Engineer: The target is a DUF4258 domain-containing protein from Moraxella: MHKTTHLHKRMNDRGIDNSMILFTLDFGDIEGDKYVINHKAAQRQVKTLKKEVRKFEQLHKKFKNFNVVNLVNKKLEGLQKDYSVAKRICDKKGVVVVCIGDAIITTYNKSSYLSY

The starting design is a 71-residue minibinder: SELVKEFLELLKEIVEDYPYSKARRKMLRALREYREKIKEAEDPRAAMNELGQELSEILEEDEEEQRRLNQ

Predicted complex (target, then binder):
């Protein structure tokens, strides 16, 4: 993944960090040269990830005394990070990442355009 | 028992979501082998801990390899 000098400035100006970009590339809808998570999609991700975090918190307690707790912890940490990122994307009302090839050219929040 | 069944389903879920890799294949193989081993175990909790240790070792090896590739 390649980032331009202008991208770093826009990330700082808009409060978009690298994890939000990666999340959008992994879970966003493809619309031409863009990967898009709109507000509704962000809300769905938050709801789904909240359920998964709760599930694995309970499993961690249940299997605390087994050697596999390390695997459960690793999964839970990943889910907690994804949940945090999804909430930040939801707070921005969505994120768009524009790509040409492997290069990320620009990003912006949908909050600049309000929902819809 | 019900605890063993839930334990194996948990591990299957974690491993199936792991990125496609040699480590993932090793962990899936270990899960298959331990399903049969646990049926014959006198101490199912000890068998569960053996499986957990084996999976943890595979994961640690994969993480170490990923660190080498990222240097």
């Amino acid at each position: 993944m390649h980032k331009t000098t202008h991208l770093h400035k826009r990330m700082n100006d808009r409060g978009i960090d690298n994890s939000m970009i990666l999340f959008t590339l992994d879970f966003g809808d493809i619309e031409g040269d863009k990967y898009v998570i709109n507000h509704k999609a962000a809300q769905r991700q938050v709801k789904t990830l909240k359920k998964e975090v709760r599930k694995f918190e309970q499993l961690h307690k249940k299997f605390k005394n087994f050697n596999v707790v390390n695997l459960v912890n690793k999964k839970l940490e990943g889910l907690q990070k994804d949940y945090s990122v999804a909430k930040r994307i939801c707070d921005k009302k969505g994120v768009v990442v524009v790509c040409i090839g492997d290069a990320i050219i620009t990003t912006y929040n949908k909050s600049s355009y309000l929902s819809y | 028992s019900e605890l063993v069944k839930e334990f194996l389903e948990l591990l299957k879920e974690i491993v199936e979501d792991y990125p496609y890799s040699k480590a993932r294949r090793k962990m899936l193989r270990a899960l298959r082998e331990y399903r049969e081993k646990i049926k014959e175990a006198e101490d199912p909790r000890a068998a569960m801990n053996e499986l957990g240790q084996e999976l943890s070792e595979i994961l640690e090896e994969d993480e170490e390899e990923q660190r080498r590739l990222n240097q």

Where do they meet?

Analyst: At a mostly helical patch of the target, where hydrophobic F56, L59, F63, V68, L71 and V72, plus F66 in a loop, lie among K55, K62, N67, N70, K74 and K75. The binder faces it with helices 1 and 3. Every structure and outcome here is computed, and none is measured.

Engineer: The first round is I14L/M48L/Q53M. Binder I14, in helix 1, lies against target F56, L71, V72 and K75. In helix 3, M48 meets target F66, and Q53 grazes target N67. Is this a predicted upgrade over the start?

Analyst: No, it's a predicted downgrade. The variant has no reliable placement on the target, so there are no new contacts to read, and this round cannot separate the three mutations.

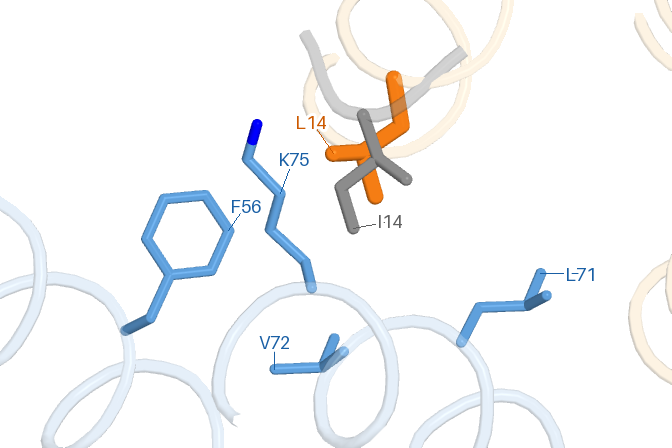
Binder I14L, with the old side chain gray, the new one orange, and target F56, L71, V72 and K75 blue. In every panel, a dashed line is a polar contact in that particular model; the discussion ignores those that don't recur across predictions.

Engineer: Binder L11, in helix 1, rests on target V68. With L11K, would the binder be expected to hold on more firmly?

Analyst: No, less firmly, and the prediction settles on no clear binding position. A long, positively charged side chain may be unwelcome beside a hydrophobic patch on a lysine-rich site.

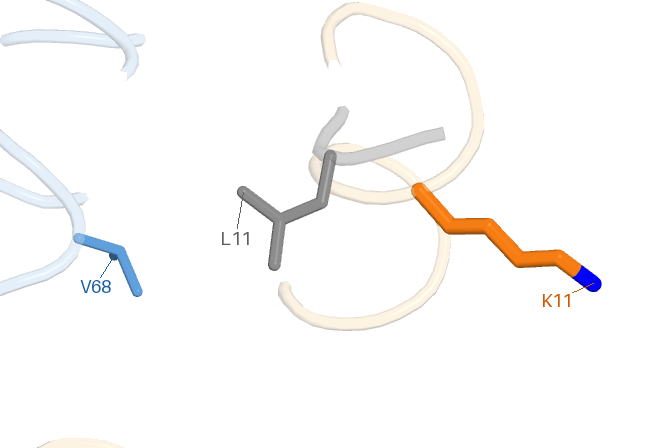
Binder L11K beside target V68.

Engineer: M48L alone changes the binder methionine that meets target F66. Is it true, as my colleague thinks, that it binds more poorly than the start?

Analyst: Yes, the prediction agrees with your colleague, and gives no dependable complex. Leucine is also hydrophobic, so shape is the likely issue: flexible, unbranched methionine may fit the aromatic ring better.

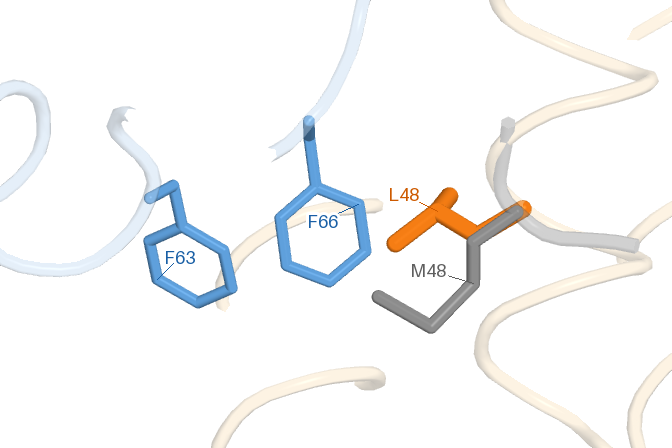
Binder M48L with target F63 and F66.

Engineer: L11R puts arginine in place of the binder leucine on target V68. Might it be expected to bind more poorly?

Analyst: Yes, poorer binding is expected, with the binder's position uncertain. Arginine echoes lysine, which supports the idea that a long cationic side chain is a poor match here.

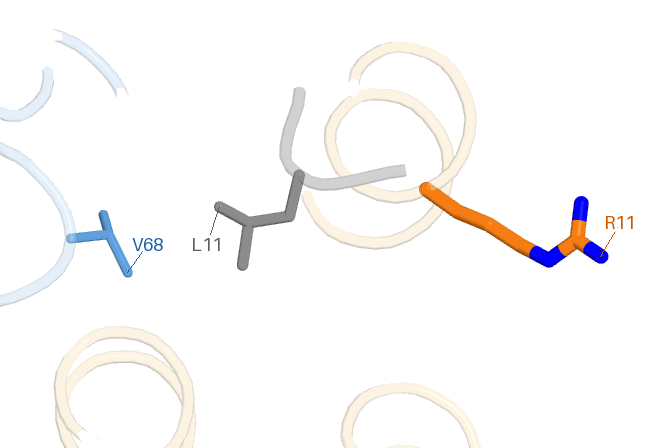
Binder L11R, laid onto the earlier design's pose, beside target V68.

Engineer: I14M changes the binder isoleucine touching target F56, L71, V72 and K75. Is it a stronger or weaker binder than the start?

Analyst: Weaker, as modelled, with no trustworthy arrangement to inspect. Compact, beta-branched isoleucine may fit among those residues better than a longer, floppier chain. The start remains the best design so far.

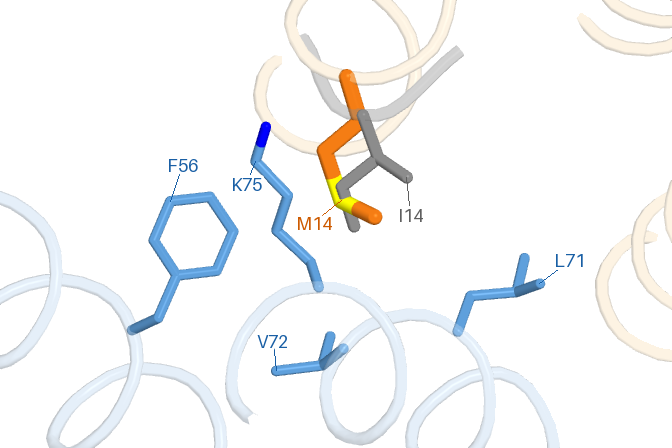
Binder I14M among target F56, L71, V72 and K75.

Engineer: Binder A47, in helix 3, makes no lasting target contact. Is A47V an upgrade for binding?

Analyst: Yes, it's a predicted upgrade, and it is carried forward. V47 also stays off the target, though binder E6 gains a contact with target F63. The larger side chain may adjust how the binder's helices pack, but the contacts don't establish that.

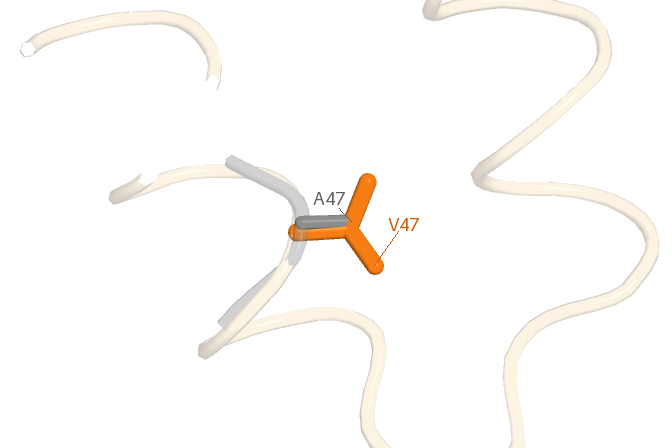
Binder A47V, with no target residue close enough to draw.

Engineer: Next is E6S/L59I/E63Q. Binder E6, in helix 1, touches target F63 and forms a salt bridge with target K62. In helix 3, the binder's own L59 leans on target K74, and E63 pairs with that lysine. Would this variant grip more firmly?

Analyst: No, less firmly in the prediction. S6 keeps target F63 and hydrogen-bonds to K62, I59 shifts to target L71, and Q63 holds no steady contact. Binder I14 also loses target F56, and binder L55 loses target L71. Losing the charge pair with K74 may contribute, but no mutation is isolated.

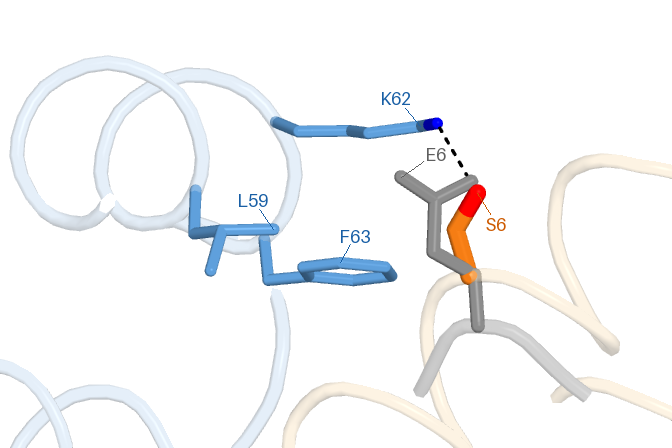
Binder E6S with target L59, K62 and F63.

Engineer: Binder L3, early in helix 1, sits against target F63. My colleague thinks L3M binds more poorly than the best design so far. Is that so?

Analyst: No, predicted binding is comparable. M3 touches the same ring, so either hydrophobic side chain seems to serve. L3 stays.

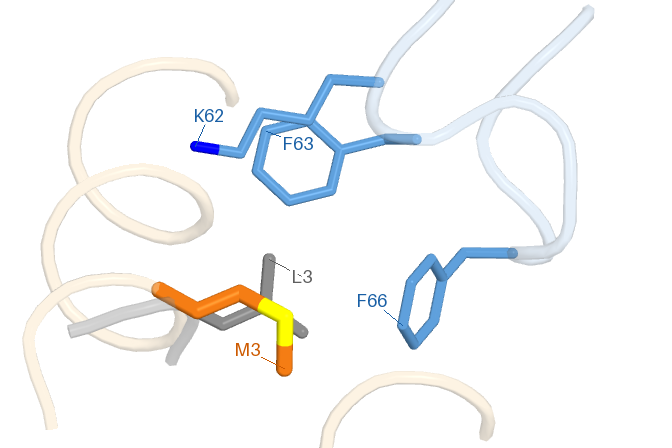
Binder L3M near target K62, F63 and F66.

Engineer: E63R replaces the binder glutamate that pairs with target K74. Might poorer binding be expected?

Analyst: Yes, far poorer binding is expected, and no convincing complex emerges. Reversing the charge probably turns attraction to K74 into repulsion. That fits the setback of the variant containing neutral Q63.

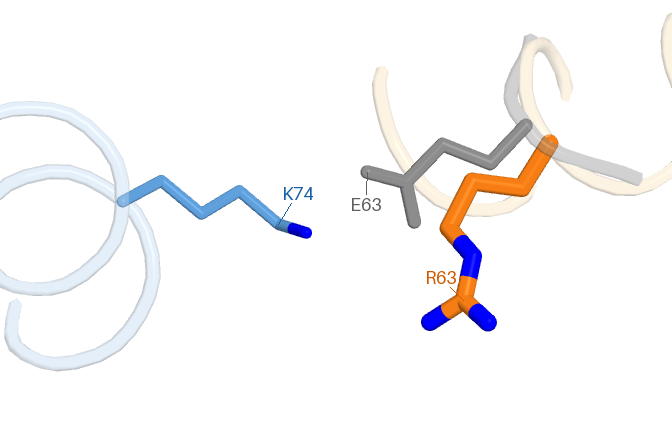
Binder E63R, overlaid on the earlier design's pose, with target K74.

Engineer: Now F7W/I14M/L55M. Binder F7, in helix 1, contacts target F63, F66 and V68. I14 meets target F56, L71, V72 and K75, and L55, in helix 3, meets target L71. Stronger or weaker?

Analyst: Much weaker by prediction, without a reliable placement. I14M is already unfavorable alone, and tryptophan may be too bulky for the space F7 fills, but each mutation's share is unknown.

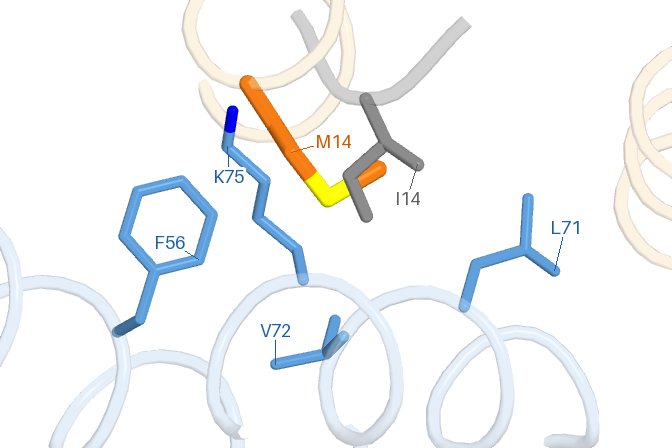
Binder I14M with target F56, L71, V72 and K75.

Engineer: Binder E60, in helix 3, only brushes target N70. Is E60T an upgrade?

Analyst: No, it's predicted to be a sideways move. T60 has no persistent target contact, suggesting this fringe position contributes little. The best design so far still carries only A47V.

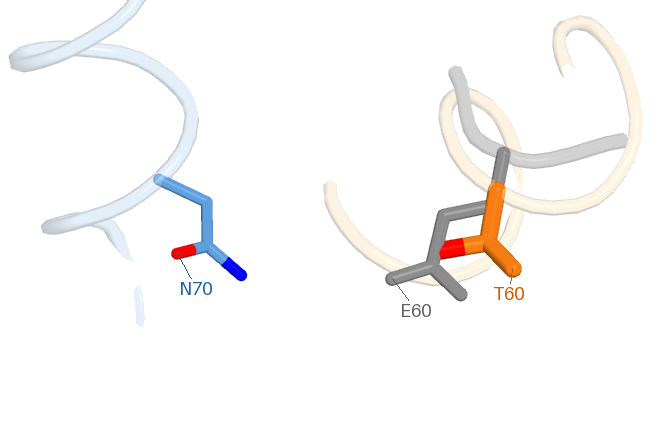
Binder E60T near target N70.

Engineer: Consider E6V/E9D/L59V. Binder E6 touches target K62 and F63, with a salt bridge to the lysine. E9, also in helix 1, has no regular target partner, and binder L59 lies on target K74. Would the binder hold on more firmly with these?

Analyst: Yes, more firmly as computed, and all three are kept. V6 lies against target K62 and F63 without the salt bridge, D9 stays clear, and V59 reaches both target L71 and K74. Binder F7 and N49 lose their packing against target F66. Valine may suit these hydrophobic residues and the lysines' hydrocarbon stems, though no single mutation can take the credit.

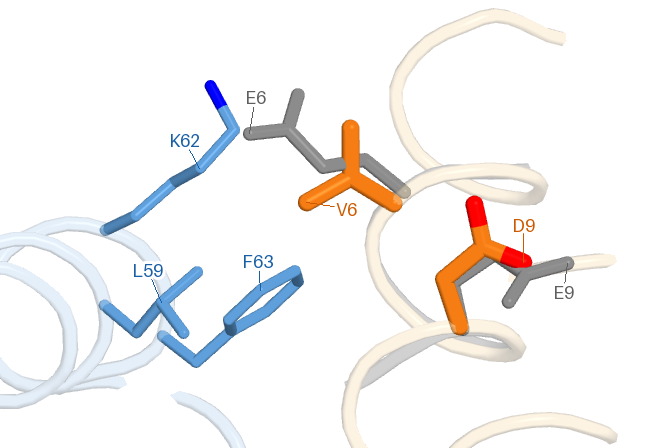
Binder E6V and E9D with target L59, K62 and F63.

Engineer: Binder L31, in helix 2, has no consistent contact with the target. Is my colleague right that L31Y binds more poorly than the best design so far?

Analyst: No, it is predicted to bind more strongly, and it is kept. Y31 doesn't engage the target either. Binder L10 loses target L59, and I14 loses target V72 and K75. These contacts don't explain the gain; an effect on the binder's fold is possible.

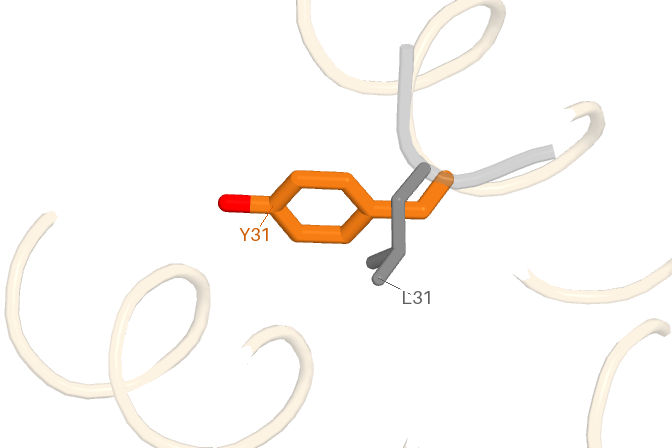
Binder L31Y, with no target residue near enough to show.

Engineer: E40N changes another helix 2 residue without a steady target partner. Might it be expected to bind more poorly?

Analyst: No, binding should be similar, going by the prediction. N40 remains off the interface, which may be why, although binder L10 regains target L59. E40 stays.

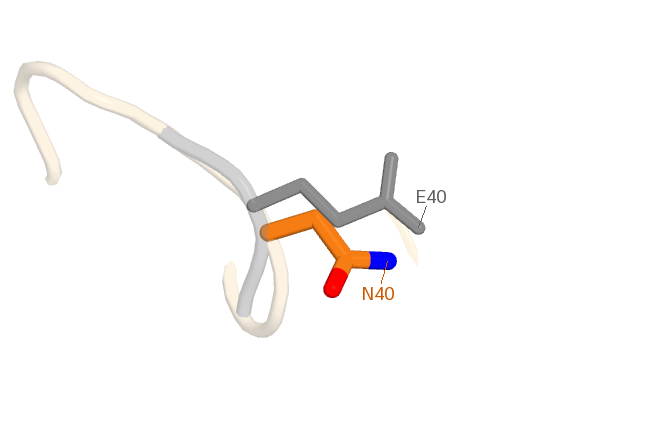
Binder E40N, with no target residue within drawing range.

Engineer: This round is F7V/L10Q/Q53L. Binder F7 touches target F63 and V68, L10 in helix 1 touches target F56, F63 and V72, and Q53 skims target N67. Stronger or weaker?

Analyst: Far weaker, as modelled. V7 meets target F63 and F66, Q10 meets target L59 and F63, and L53 still only skims N67. The interface rearranges: binder V4, I14 and M48 pick up target F66, F63 and V68 respectively, while binder L3 loses target K62 and F63, and V6 loses F63. Shrinking one central hydrophobic residue and making another polar probably disrupts the fit, though their effects can't be separated.

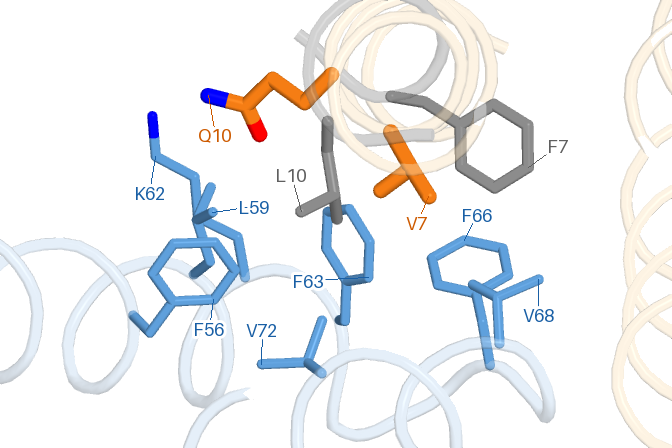
Binder L10Q and F7V with target F56, L59, K62, F63, F66, V68 and V72.

Engineer: L11A changes the binder leucine resting on target V68. Is it an upgrade over the best design so far?

Analyst: Yes, a predicted upgrade, and it is carried forward. A11 has no lasting target contact, but binder L10 now reaches target V68, and N49 regains target F66. A small residue may let its neighbors settle closer, which would also fit the poorer results with long lysine and arginine.

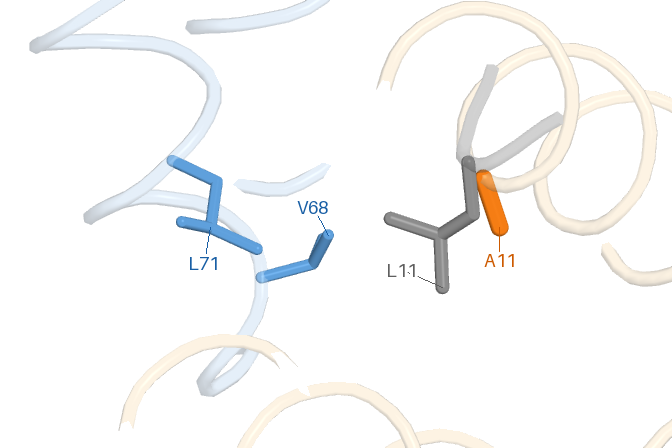
Binder L11A with target V68 and L71.

Engineer: Binder L10 now touches target F56, F63, V68 and V72. Would L10F hold the target more firmly?

Analyst: No, much less firmly in the prediction. F10 keeps those partners and adds target L59 and L71, but binder L3 and V6 lose target K62, and binder E13 loses target F56. The ring may wedge the surfaces apart, gaining local contacts at the expense of the rest of helix 1.

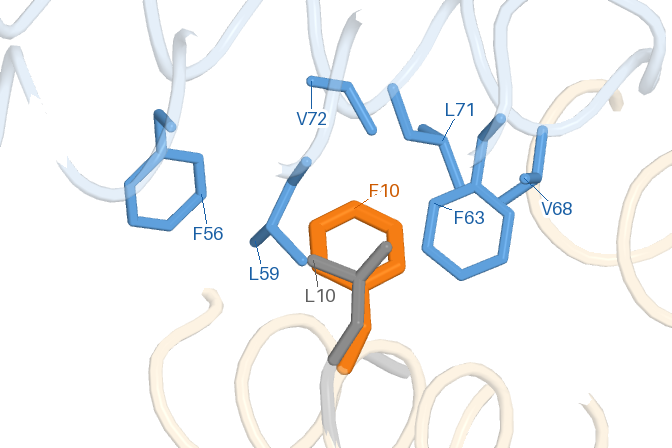
Binder L10F among target F56, L59, F63, V68, L71 and V72.

Engineer: Take F7I/L10M/N49Y. Binder F7 meets target F63 and V68, and L10 meets those plus F56 and V72. N49, in helix 3, lies against target F66 and N67, with backbone-involving hydrogen bonds to N67. My colleague expects poorer binding. What is your opinion?

Analyst: The prediction sides with your colleague: far poorer, with no dependable binding position. Tyrosine may fail to reproduce asparagine's hydrogen bonds, and the other mutations reshape the hydrophobic center. Any of them could be responsible.

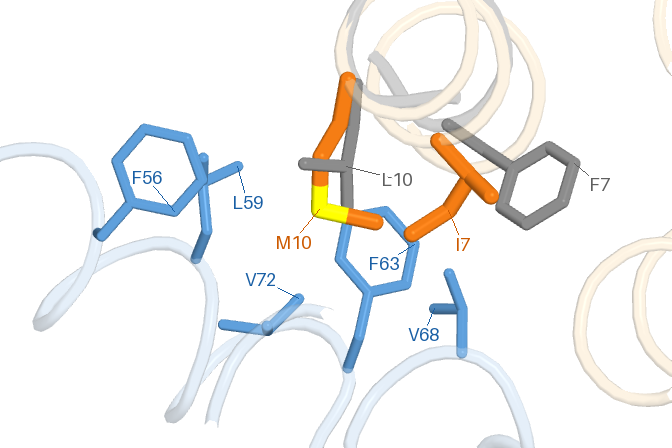
Binder L10M and F7I, laid onto the earlier design's pose, with target F56, L59, F63, V68 and V72.

Engineer: Which design is best overall?

Analyst: The one carrying E6V/E9D/L11A/L31Y/A47V/L59V. It is predicted to bind far better than the start, with a confidently modelled interface. Its sequence is: SELVKVFLDLAKEIVEDYPYSKARRKMLRAYREYREKIKEAEDPRAVMNELGQELSEIVEEDEEEQRRLNQ

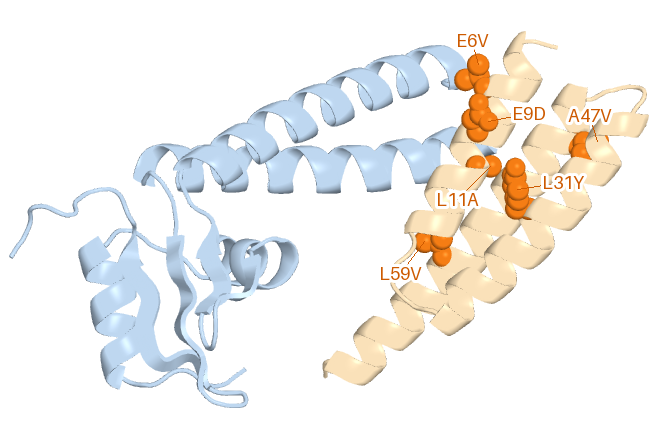
The whole final complex, with the target pale blue, the binder pale orange and side chains that differ from the start as orange spheres.

Engineer: What does this target want from a binder?

Analyst: The predictions favor a closely fitted hydrophobic center, with binder F7, L10 and I14 covering target F56, F63, V68, L71 and V72, and methionine at binder position 48 against target F66. Around that, leucine or methionine serves at position 3, and small alanine is preferred at 11. Valines at 6 and 59 are favored as a set with D9. Away from the interface, V47 and Y31 each help, for reasons the contacts leave open.

At the rim, the predictions favor a negative charge at binder position 63, facing target K74. The best design also keeps salt bridges from E13 and D17 to target K55 and K75, hydrogen bonds between N49 and target N67, R45 on target F66, and L55 on target L71, though none of these is tested alone.

They argue against positive charge at binder positions 11 and 63, phenylalanine at 10, and changing F7 and L10 together. Even mild swaps such as I14M and M48L lower predicted binding, so a side chain at the center appears to need a matching shape as well as hydrophobic character.